# A nanobody against bacterial cysteine dioxygenase

The target was a bacterial cysteine dioxygenase, an iron enzyme that oxidizes cysteine. The nanobody's site combined a short helix, neighboring strands and the loops around them.

Target sequence: MAIGAARMRDTFEAYIDEVRSVWGDGKDGQLPFKVKALMEKLFASTSPQDGWMARLIGEAKPSRELYRDPDCGFIQMGHVHAQGHGNLPHDHGPCWVIYGSYSGVTEITLYRRTDDGKEPGRAALEKKALHRLSPGVVQPYLPGDIHSTKAVEGPAVVFRFLSYDLEKIERHRYNMEKGTIALV

Starting nanobody: QVQLVESGGGMVQPGGSLRLSCAASGFTIITNIMSWVRRAPGKGPEWVSVILGKGALNSYADSVEGRFTISRDNAKNTLYLQMNSLKPEDTALYYCARVEFIGEDSYSWYWGQGTQVTVSS

Computed backbone of the complex, before any changes:
Amino acid sequence: MAIGAARMRDTFEAYIDEVRSVWGDGKDGQLPFKVKALMEKLFASTSPQDGWMARLIGEAKPSRELYRDPDCGFIQMGHVHAQGHGNLPHDHGPCWVIYGSYSGVTEITLYRRTDDGKEPGRAALEKKALHRLSPGVVQPYLPGDIHSTKAVEGPAVVFRFLSYDLEKIERHRYNMEKGTIALV
Amino acid sequence: QVQLVESGGGMVQPGGSLRLSCAASGFTIITNIMSWVRRAPGKGPEWVSVILGKGALNSYADSVEGRFTISRDNAKNTLYLQMNSLKPEDTALYYCARVEFIGEDSYSWYWGQGTQVTVSS
């Protein structure tokens, strides 16, 4: 290995460079699927002992921002989810997102809205689909998709790619048990 | 009732080896995030190693990589840390730790009482 390899890109840096290279203006309808393929490649080429991955795993935080692109606007999140870690149904407004499972199994449930939307603060949901994200599986979720996640074979190491900063958009959280919807 | 009991510490010369054990009760280690953390005299906690669930994923701090090995015995519900090529800077109180999900993206860490490792010439 060459001495200058201290400047050699690790697999995460290479992944980010590749995402930037295919991003264009960020509006290509195929972009979520191109990024899915790059994330699959990232997982296939990354060992748990690689420095950046080892740090993520060792810190064992439920949520970490790994990268925020200053030009393209996308954000890469990493998560170490304990057994049973989950959330309520939610959407990401106009953003698409990608969930990738590096380790463990995370189930993602998709929902559809069944009410007419005329009662403020109220929403009724029904389950639409269930996606099982076993290690190596990467799944895009498009604008408007309502979903929830749960680490069913935890601990799980999960990567979540955000097409834009969720703190800068309107998005919703739902409670199926109470029949409610609220802005996040 | 959750308990973590560390053992196996002691005094050893530089270059020596020790094997630490952590007996867990009240939960199953295989489905949990388990870690070794150490505190050297006058210093804050330093993460040493972690092992994740059934996948046997494990990770090490740079300072111990290649010298320490984390493992577990699921039948005994016991976590281990094999420490080889010990150095004086490895002198510390070693804790076994469990990450507990407490809701709303919040984790709490549960620690044992620790076992002392002293490496001196």
């Amino acid at each position: 290995m060459a001495i200058g390899a201290a400047r050699m890109r690790d697999t995460f840096e290479a992944y980010i460079d590749e995402v930037r290279s295919v991003w264009g203006d960020g509006k290509d309808g195929q972009l979520p699927f191109k990024v899915k393929a790059l994330m699959e490649k990232l997982f296939a080429s990354t060992s748990p002992q690689d420095g950046w991955m080892a740090r993520l795993i060792g810190e064992a935080k439920p949520s970490r921002e790994l990268y925020r692109d200053p030009d393209c606007g996308f954000i890469q999140m990493g998560h170490v989810h304990a057994q049973g870690h989950g959330n309520l149904p939610h959407d990401h407004g106009p953003c698409w997102v990608i969930y990738g499972s590096y380790s463990g199994v995370t189930e993602i449930t998709l929902y559809r809205r069944t009410d007419d939307g005329k009662e403020p603060g109220r929403a009724a949901l029904e389950k639409k689909a269930l996606h099982r994200l076993s290690p190596g599986v990467v799944q895009p979720y498009l604008p408007g998709d309502i979903h929830s996640t749960k680490a069913v074979e935890g601990p799980a190491v999960v990567f979540r790619f955000l097409s834009y900063d969720l703190e800068k958009i309107e998005r919703h959280r739902y409670n199926m048990e109470k029949g409610t919807i609220a802005l996040v | 009732q959750v308990q973590l009991v560390e053992s196996g510490g002691g005094m050893v010369q530089p270059g020596g080896s020790l094997r630490l054990s952590c007996a867990a009760s009240g939960f199953t280690i295989i489905t949990n995030i388990m870690s070794w953390v150490r505190r050297a005299p006058g210093k804050g906690p330093e993460w040493v190693s972690v092992i994740l669930g059934k996948g046997a994923l494990n990770s090490y701090a740079d300072s111990v990589e290649g010298r320490f090995t984390i493992s577990r015995d699921n039948a005994k519900n016991t976590l281990y840390l094999q420490m080889n090529s010990l150095k004086p800077e490895d002198t510390a109180l070693y804790y076994c730790a469990r990450v507990e999900f407490i809701g709303e993206d919040s984790y709490s860490w549960y620690w044992g009482q620790g076992t002392q490792v002293t490496v001196s010439s």

All structures and binding effects here are model predictions, not experimental findings. Numbering runs sequentially along each chain, without an antibody scheme.

At the start, the binder's CDR2 covered target Pro48, Gln49 and the helix around Ile57, while CDR1 reached target Val80 and Pro155. CDR3 met target Ala60, Pro62 and the stretch from Val80 to His85. Each trial was made from, and compared with, the best design so far, called the reference.

## CDR1, CDR2 and the CDR3 tip

Carrying Thr31Val/Leu52Gly/Ser59Thr, the binder formed a weaker predicted interaction than the reference. Binder Leu52 had rested on target Ile57 and Pro155, binder Ser59 had hydrogen-bonded to the target's Ala54 backbone, and binder Thr31 had been peripheral. The variant could not be placed reliably. Removing the leucine's hydrophobic surface was a plausible cost, but the trial did not separate the swaps.

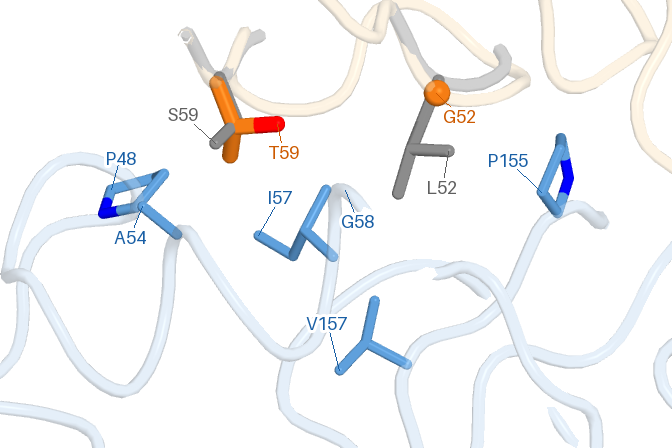
Ser59Thr and Leu52Gly overlaid on the reference pose, with old side chains gray, new ones orange, and target residues including Ala54, Ile57 and Pro155 blue. Throughout, dashed lines are the polar contacts of just the one model drawn; the text goes by what most predictions agree on, which may be fewer bonds.

The predicted effect of Asp105Pro on affinity was detrimental. In CDR3, the aspartate had made a hydrogen bond to target His85. Proline cannot offer that side-chain bond and also restricts the backbone. Either could have mattered, although the model gave no dependable arrangement to inspect.

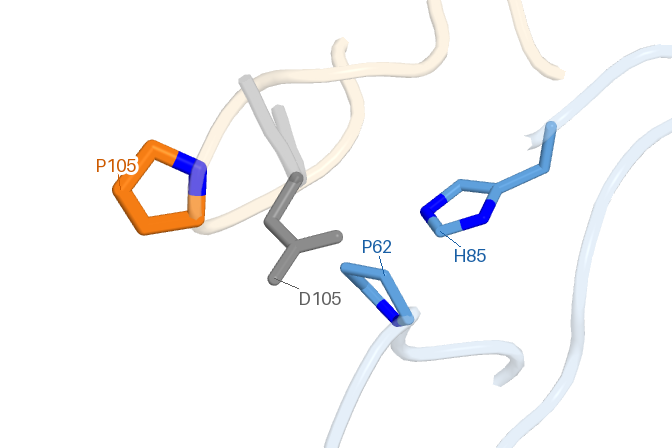
Asp105Pro overlaid on the reference pose near target Pro62 and His85.

The Ile33Val variant's engagement with the target was predicted to intensify, and it became the reference. One carbon shorter, this CDR1 side chain kept target Pro155 but let go of Val80. CDR2 adjusted too: binder Leu57 gained target Ile57 and Tyr102, binder Ser59 gained a hydrogen bond to target Gln49, and binder Leu52 lost target Ile57. The smaller residue may have let the neighboring loop settle more favorably.

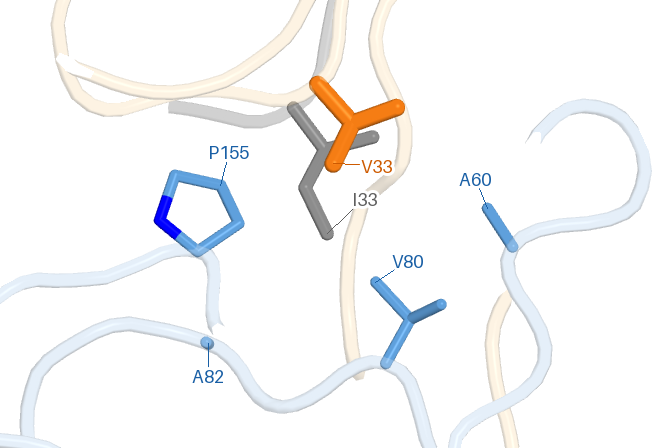
Ile33Val beside target Ala60, Val80, Ala82 and Pro155.

When Ser59Phe was introduced, the modelled complex was far weaker. The CDR2 serine had lain against target Ala54 while hydrogen-bonding to target Gln49 and the Pro48 backbone. A phenyl ring lacks the hydroxyl and probably needed more room than this polar corner offered, though its placement remained uncertain.

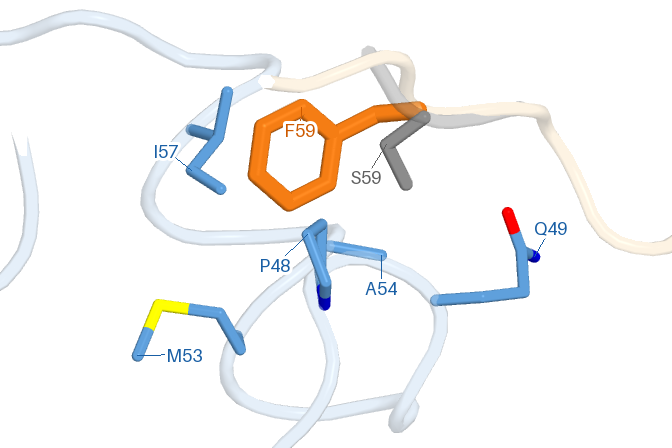
Ser59Phe overlaid on the reference pose near target Pro48, Gln49, Ala54 and Ile57.

For Ser106Val, computed binding showed a large loss relative to the reference. This CDR3 serine had only grazed target Pro62, and the variant had no reliable binding geometry, so the contacts did not explain the result. A branched side chain may have disfavored the loop's shape.

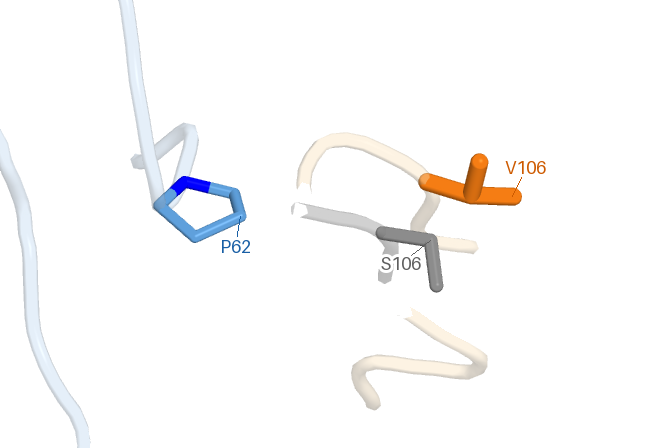
Ser106Val overlaid on the reference pose beside target Pro62.

Val33Leu gave what was predicted to be a far poorer binder than the reference. Valine had sat against target Pro155, whereas the leucine variant could not be docked with confidence. Since valine had also outranked isoleucine, this CDR1 position seemed to prefer a compact side chain, perhaps one branched close to the backbone.

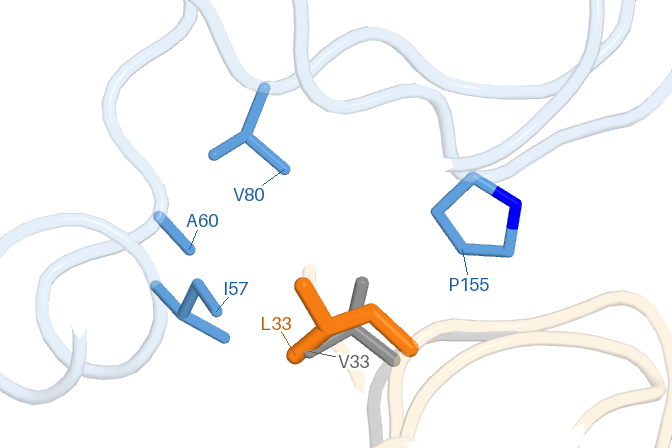
Val33Leu among target Ile57, Ala60, Val80 and Pro155.

With Phe101Met, the binder's predicted interaction was much weaker than the reference's. The CDR3 phenylalanine, which had touched target His85 in the starting model, lay against target Pro62, Val80 and Ala82 in the reference. Methionine is also hydrophobic, but its flexible chain probably replaced a broad, rigid ring poorly. Its own contacts were uncertain.

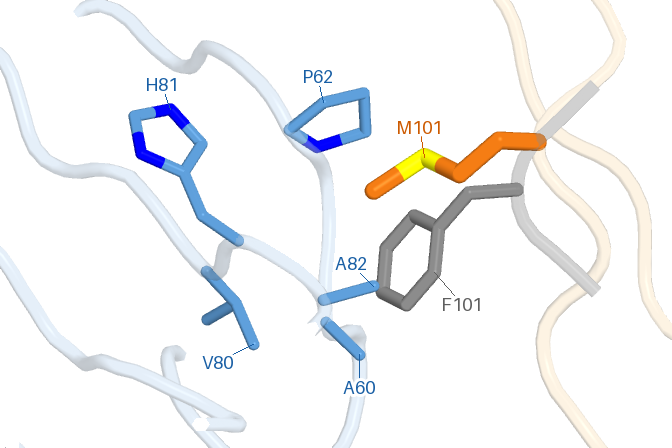
Phe101Met near target Pro62, Val80 and Ala82.

## The CDR2 edge and the target's Glu59–Pro62 stretch

The expected effect of Asn58Tyr on affinity was beneficial, and the swap was carried forward. In the reference, this CDR2 asparagine had only brushed target Pro48, and tyrosine did the same. No new contact accounted for the gain.

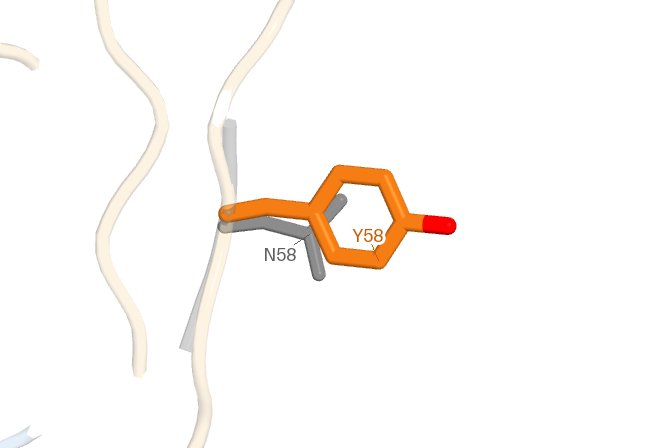
Asn58Tyr, with no target residue close enough to be drawn.

Engagement by the Thr31Val/Gly53Leu/Tyr107Lys variant was predicted to fade sharply. Binder Tyr107 had lain along target Ala60, Lys61 and Pro62 and hydrogen-bonded to the Glu59 backbone. Binder Thr31 and Gly53 had both skimmed target Gly154 and Pro155. Losing the tyrosine's contacts or crowding the glycine's position could have hurt, but with combined swaps and no trustworthy structure, the cause stayed open.

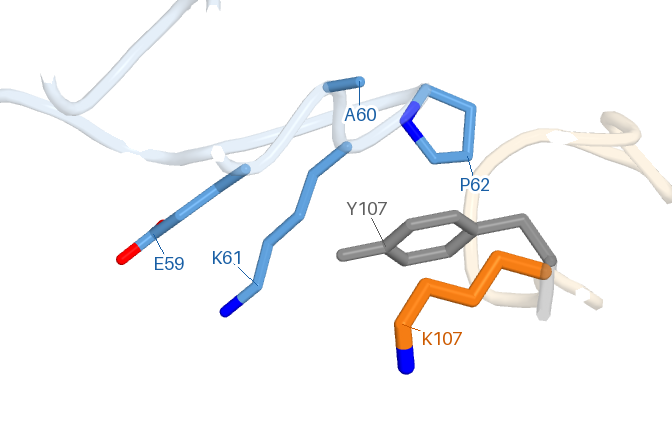
Tyr107Lys overlaid on the reference pose along target Glu59 to Pro62.

Introducing Leu57Phe made the computed complex much weaker. The binder's CDR2 leucine had nestled among target Pro48, Ile57 and Tyr102, and the model found no convincing fit for its replacement. Both residues are hydrophobic, so the larger, flatter ring probably had the wrong shape for this patch.

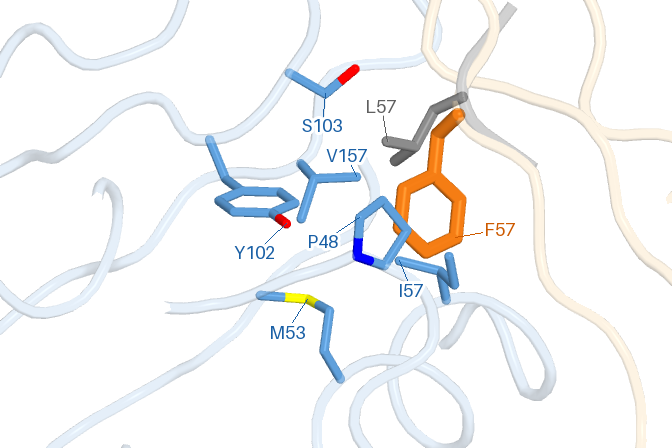
Leu57Phe overlaid on the reference pose near target Pro48, Ile57 and Tyr102.

For Tyr107Arg, predicted binding showed a gain, making this variant the new reference. Arginine preserved the hydrogen bond to the target's Glu59 backbone and the contacts with Ala60, Lys61 and Pro62. Its long aliphatic stem and hydrogen-bond donors could suit such exposed backbone, but the unchanged contacts did not reveal why it surpassed tyrosine.

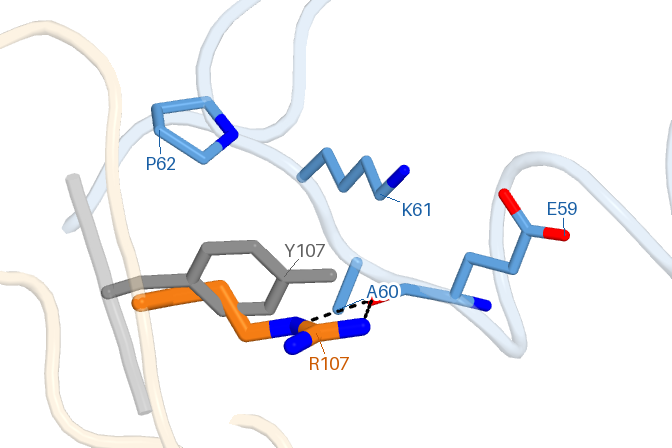
Tyr107Arg beside target Glu59, Ala60, Lys61 and Pro62.

## CDR3 and its flanking contacts

Thr31Ile/Glu104His/Arg107Gly yielded a far poorer predicted binder than the reference. Binder Glu104 had hydrogen-bonded to target His85, and binder Arg107 had followed the target from Glu59 to Pro62, while binder Thr31 remained marginal. The variant's position was unresolved. Disturbing both CDR3 attachments at once was a plausible cause, although no single swap could be blamed.

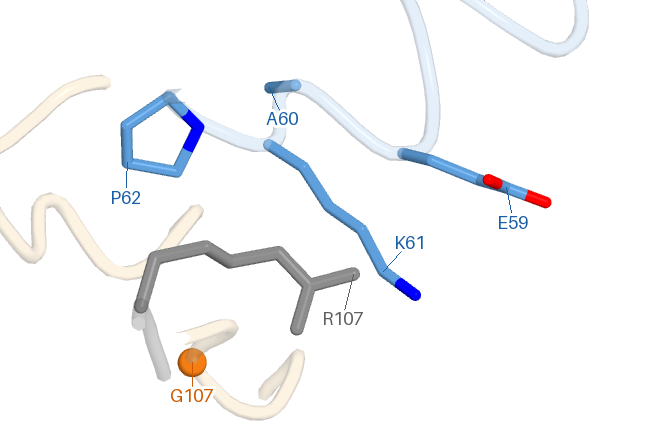
Arg107Gly alongside target Glu59 to Pro62.

Carrying Val50Ile/Ser106Pro/Arg107Lys, the binder formed a far weaker modelled interaction than the reference. Binder Val50 had sat on target Ile57 and Gly58, where an extra carbon might not fit. In CDR3, proline could have distorted the loop near target Pro62, and lysine might not have reproduced arginine's bond to the target's Glu59 backbone. No reliable structure emerged to distinguish these possibilities.

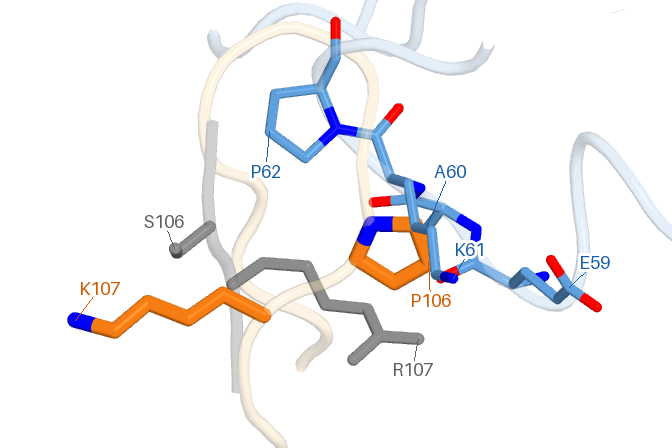
Arg107Lys and Ser106Pro overlaid on the reference pose near target Glu59 to Pro62.

The computed effect of Phe101Val on affinity was strongly detrimental. Valine kept target Pro62 but no longer reached Val80 or Ala82. Elsewhere, binder Glu104 lost its bond to target His85, binder Val50 lost target Gly58, and binder Arg107 traded packing against target Pro62 for Glu59. Together with the methionine result, this suggested that the ring both covered a hydrophobic patch and helped position CDR3.

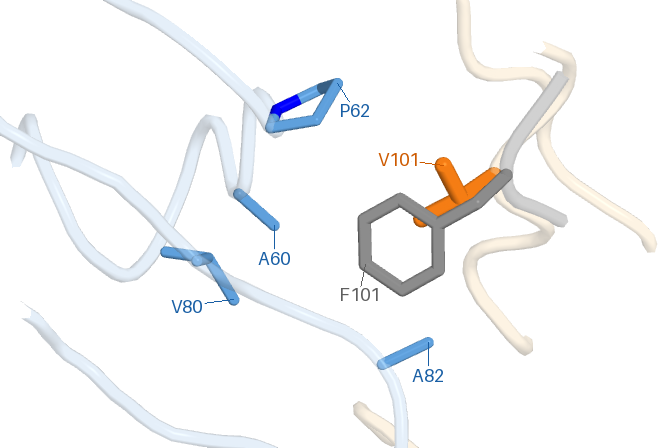
Phe101Val near target Ala60, Pro62, Val80 and Ala82.

The Trp109Arg variant's hold on the target was expected to fade markedly. The CDR3 tryptophan had covered target Ala60, a small nonpolar surface that offers little to a charged group. The indole may also have supported the loop itself, but the variant was modelled too uncertainly to tell.

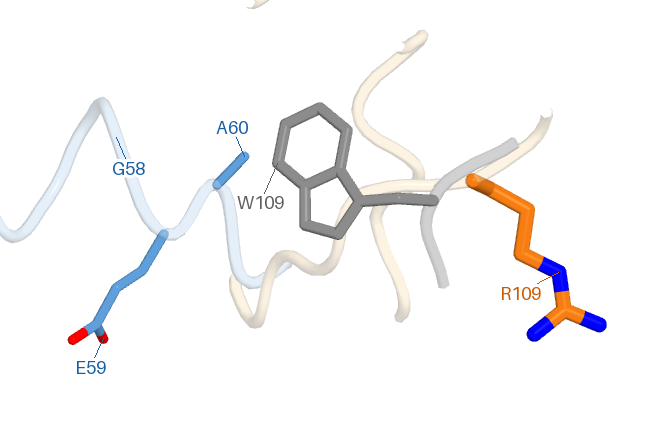
Trp109Arg overlaid on the reference pose near target Gly58, Glu59 and Ala60.

When Tyr58Asn/Glu104Asp/Arg107Asn was introduced, the predicted complex was tighter, and it became the reference. The restored binder Asn58 made a backbone hydrogen bond to target Gln49, although binder Glu65 lost its contacts with that residue. Binder Asp104 kept the bond to target His85 with a shorter side chain. Binder Asn107 bonded to the backbones of target Glu59 and Ala60 while staying against Lys61 and Pro62. Shorter polar residues may have paid less to become ordered, but the gain belonged to the swaps as a set.

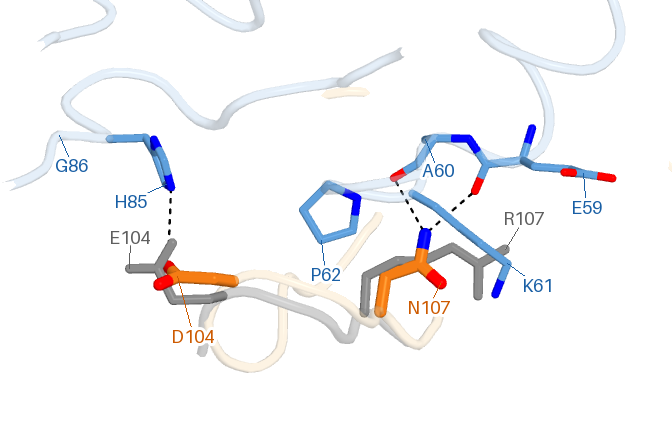
Arg107Asn and Glu104Asp with target Glu59 to Pro62 and His85.

For Asn107Phe, predicted binding fell far below that of the reference. Phenylalanine has no polar group to replace asparagine's bonds to the target's Glu59 and Ala60 backbone, and the variant found no well-defined placement. Tyrosine had been accommodated here earlier, so missing hydrogen bonds seemed a likelier cause than the ring alone.

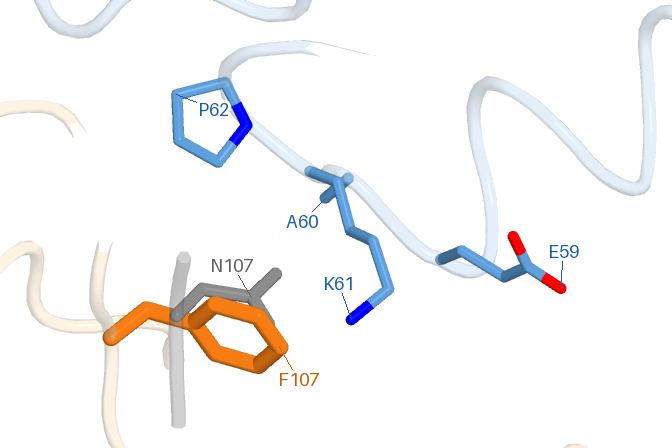
Asn107Phe overlaid on the reference pose along target Glu59 to Pro62.

Thr31Ser gave a binder predicted to be about on par with the reference, which was retained. The CDR1 threonine had leaned on target Gln83, whereas serine only brushed target Gly154 and Pro155. The threonine's methyl group and its contact at this rim apparently contributed little.

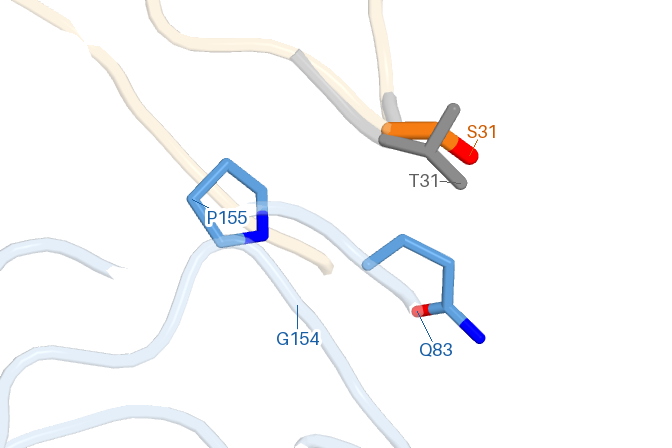
Thr31Ser near target Gln83, Gly154 and Pro155.

## The whole interface

The best design carried Ile33Val/Glu104Asp/Tyr107Asn relative to the start, with position 58 back at asparagine. It ranked far above the start in predicted binding, and its interface was modelled with confidence.

Final nanobody: QVQLVESGGGMVQPGGSLRLSCAASGFTIITNVMSWVRRAPGKGPEWVSVILGKGALNSYADSVEGRFTISRDNAKNTLYLQMNSLKPEDTALYYCARVEFIGDDSNSWYWGQGTQVTVSS

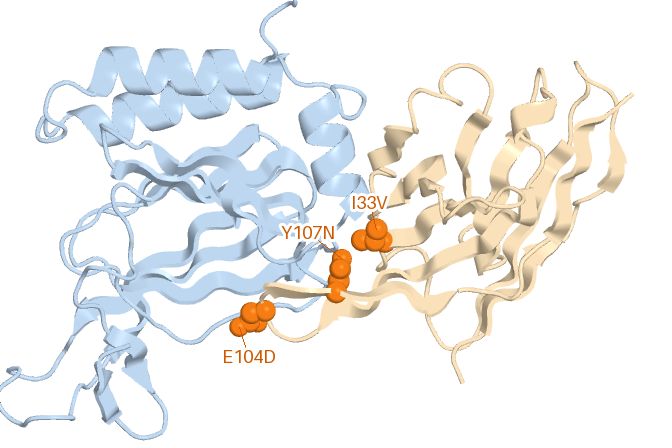
The final complex, with the target pale blue, the binder pale orange, and the Ile33Val/Glu104Asp/Tyr107Asn side chains as orange spheres.

The predictions favored closely fitted hydrophobic side chains in the binder: Val33 against target Ala60 and Pro155, Leu57 among target Pro48, Ile57 and Tyr102, Phe101 over target Pro62, Val80 and Ala82, and Trp109 on target Ala60. Binder Trp47, Val50 and Leu52 completed this surface, though none was tested alone.

Around it, they favored short polar residues: binder Ser59 for target Gln49 and the Pro48 backbone and, as part of a combined change, binder Asp104 for target His85 and binder Asn107 for the target's Glu59 and Ala60 backbone. Binder position 31 accepted either threonine or serine.

In the binder, the predictions argued against extra bulk at 33, 57 or 59, giving up the rings at 101 or 109, and a purely nonpolar ring at 107. They also disfavored proline at 105 and valine at 106, where the shape of CDR3 may have mattered as much as direct contact.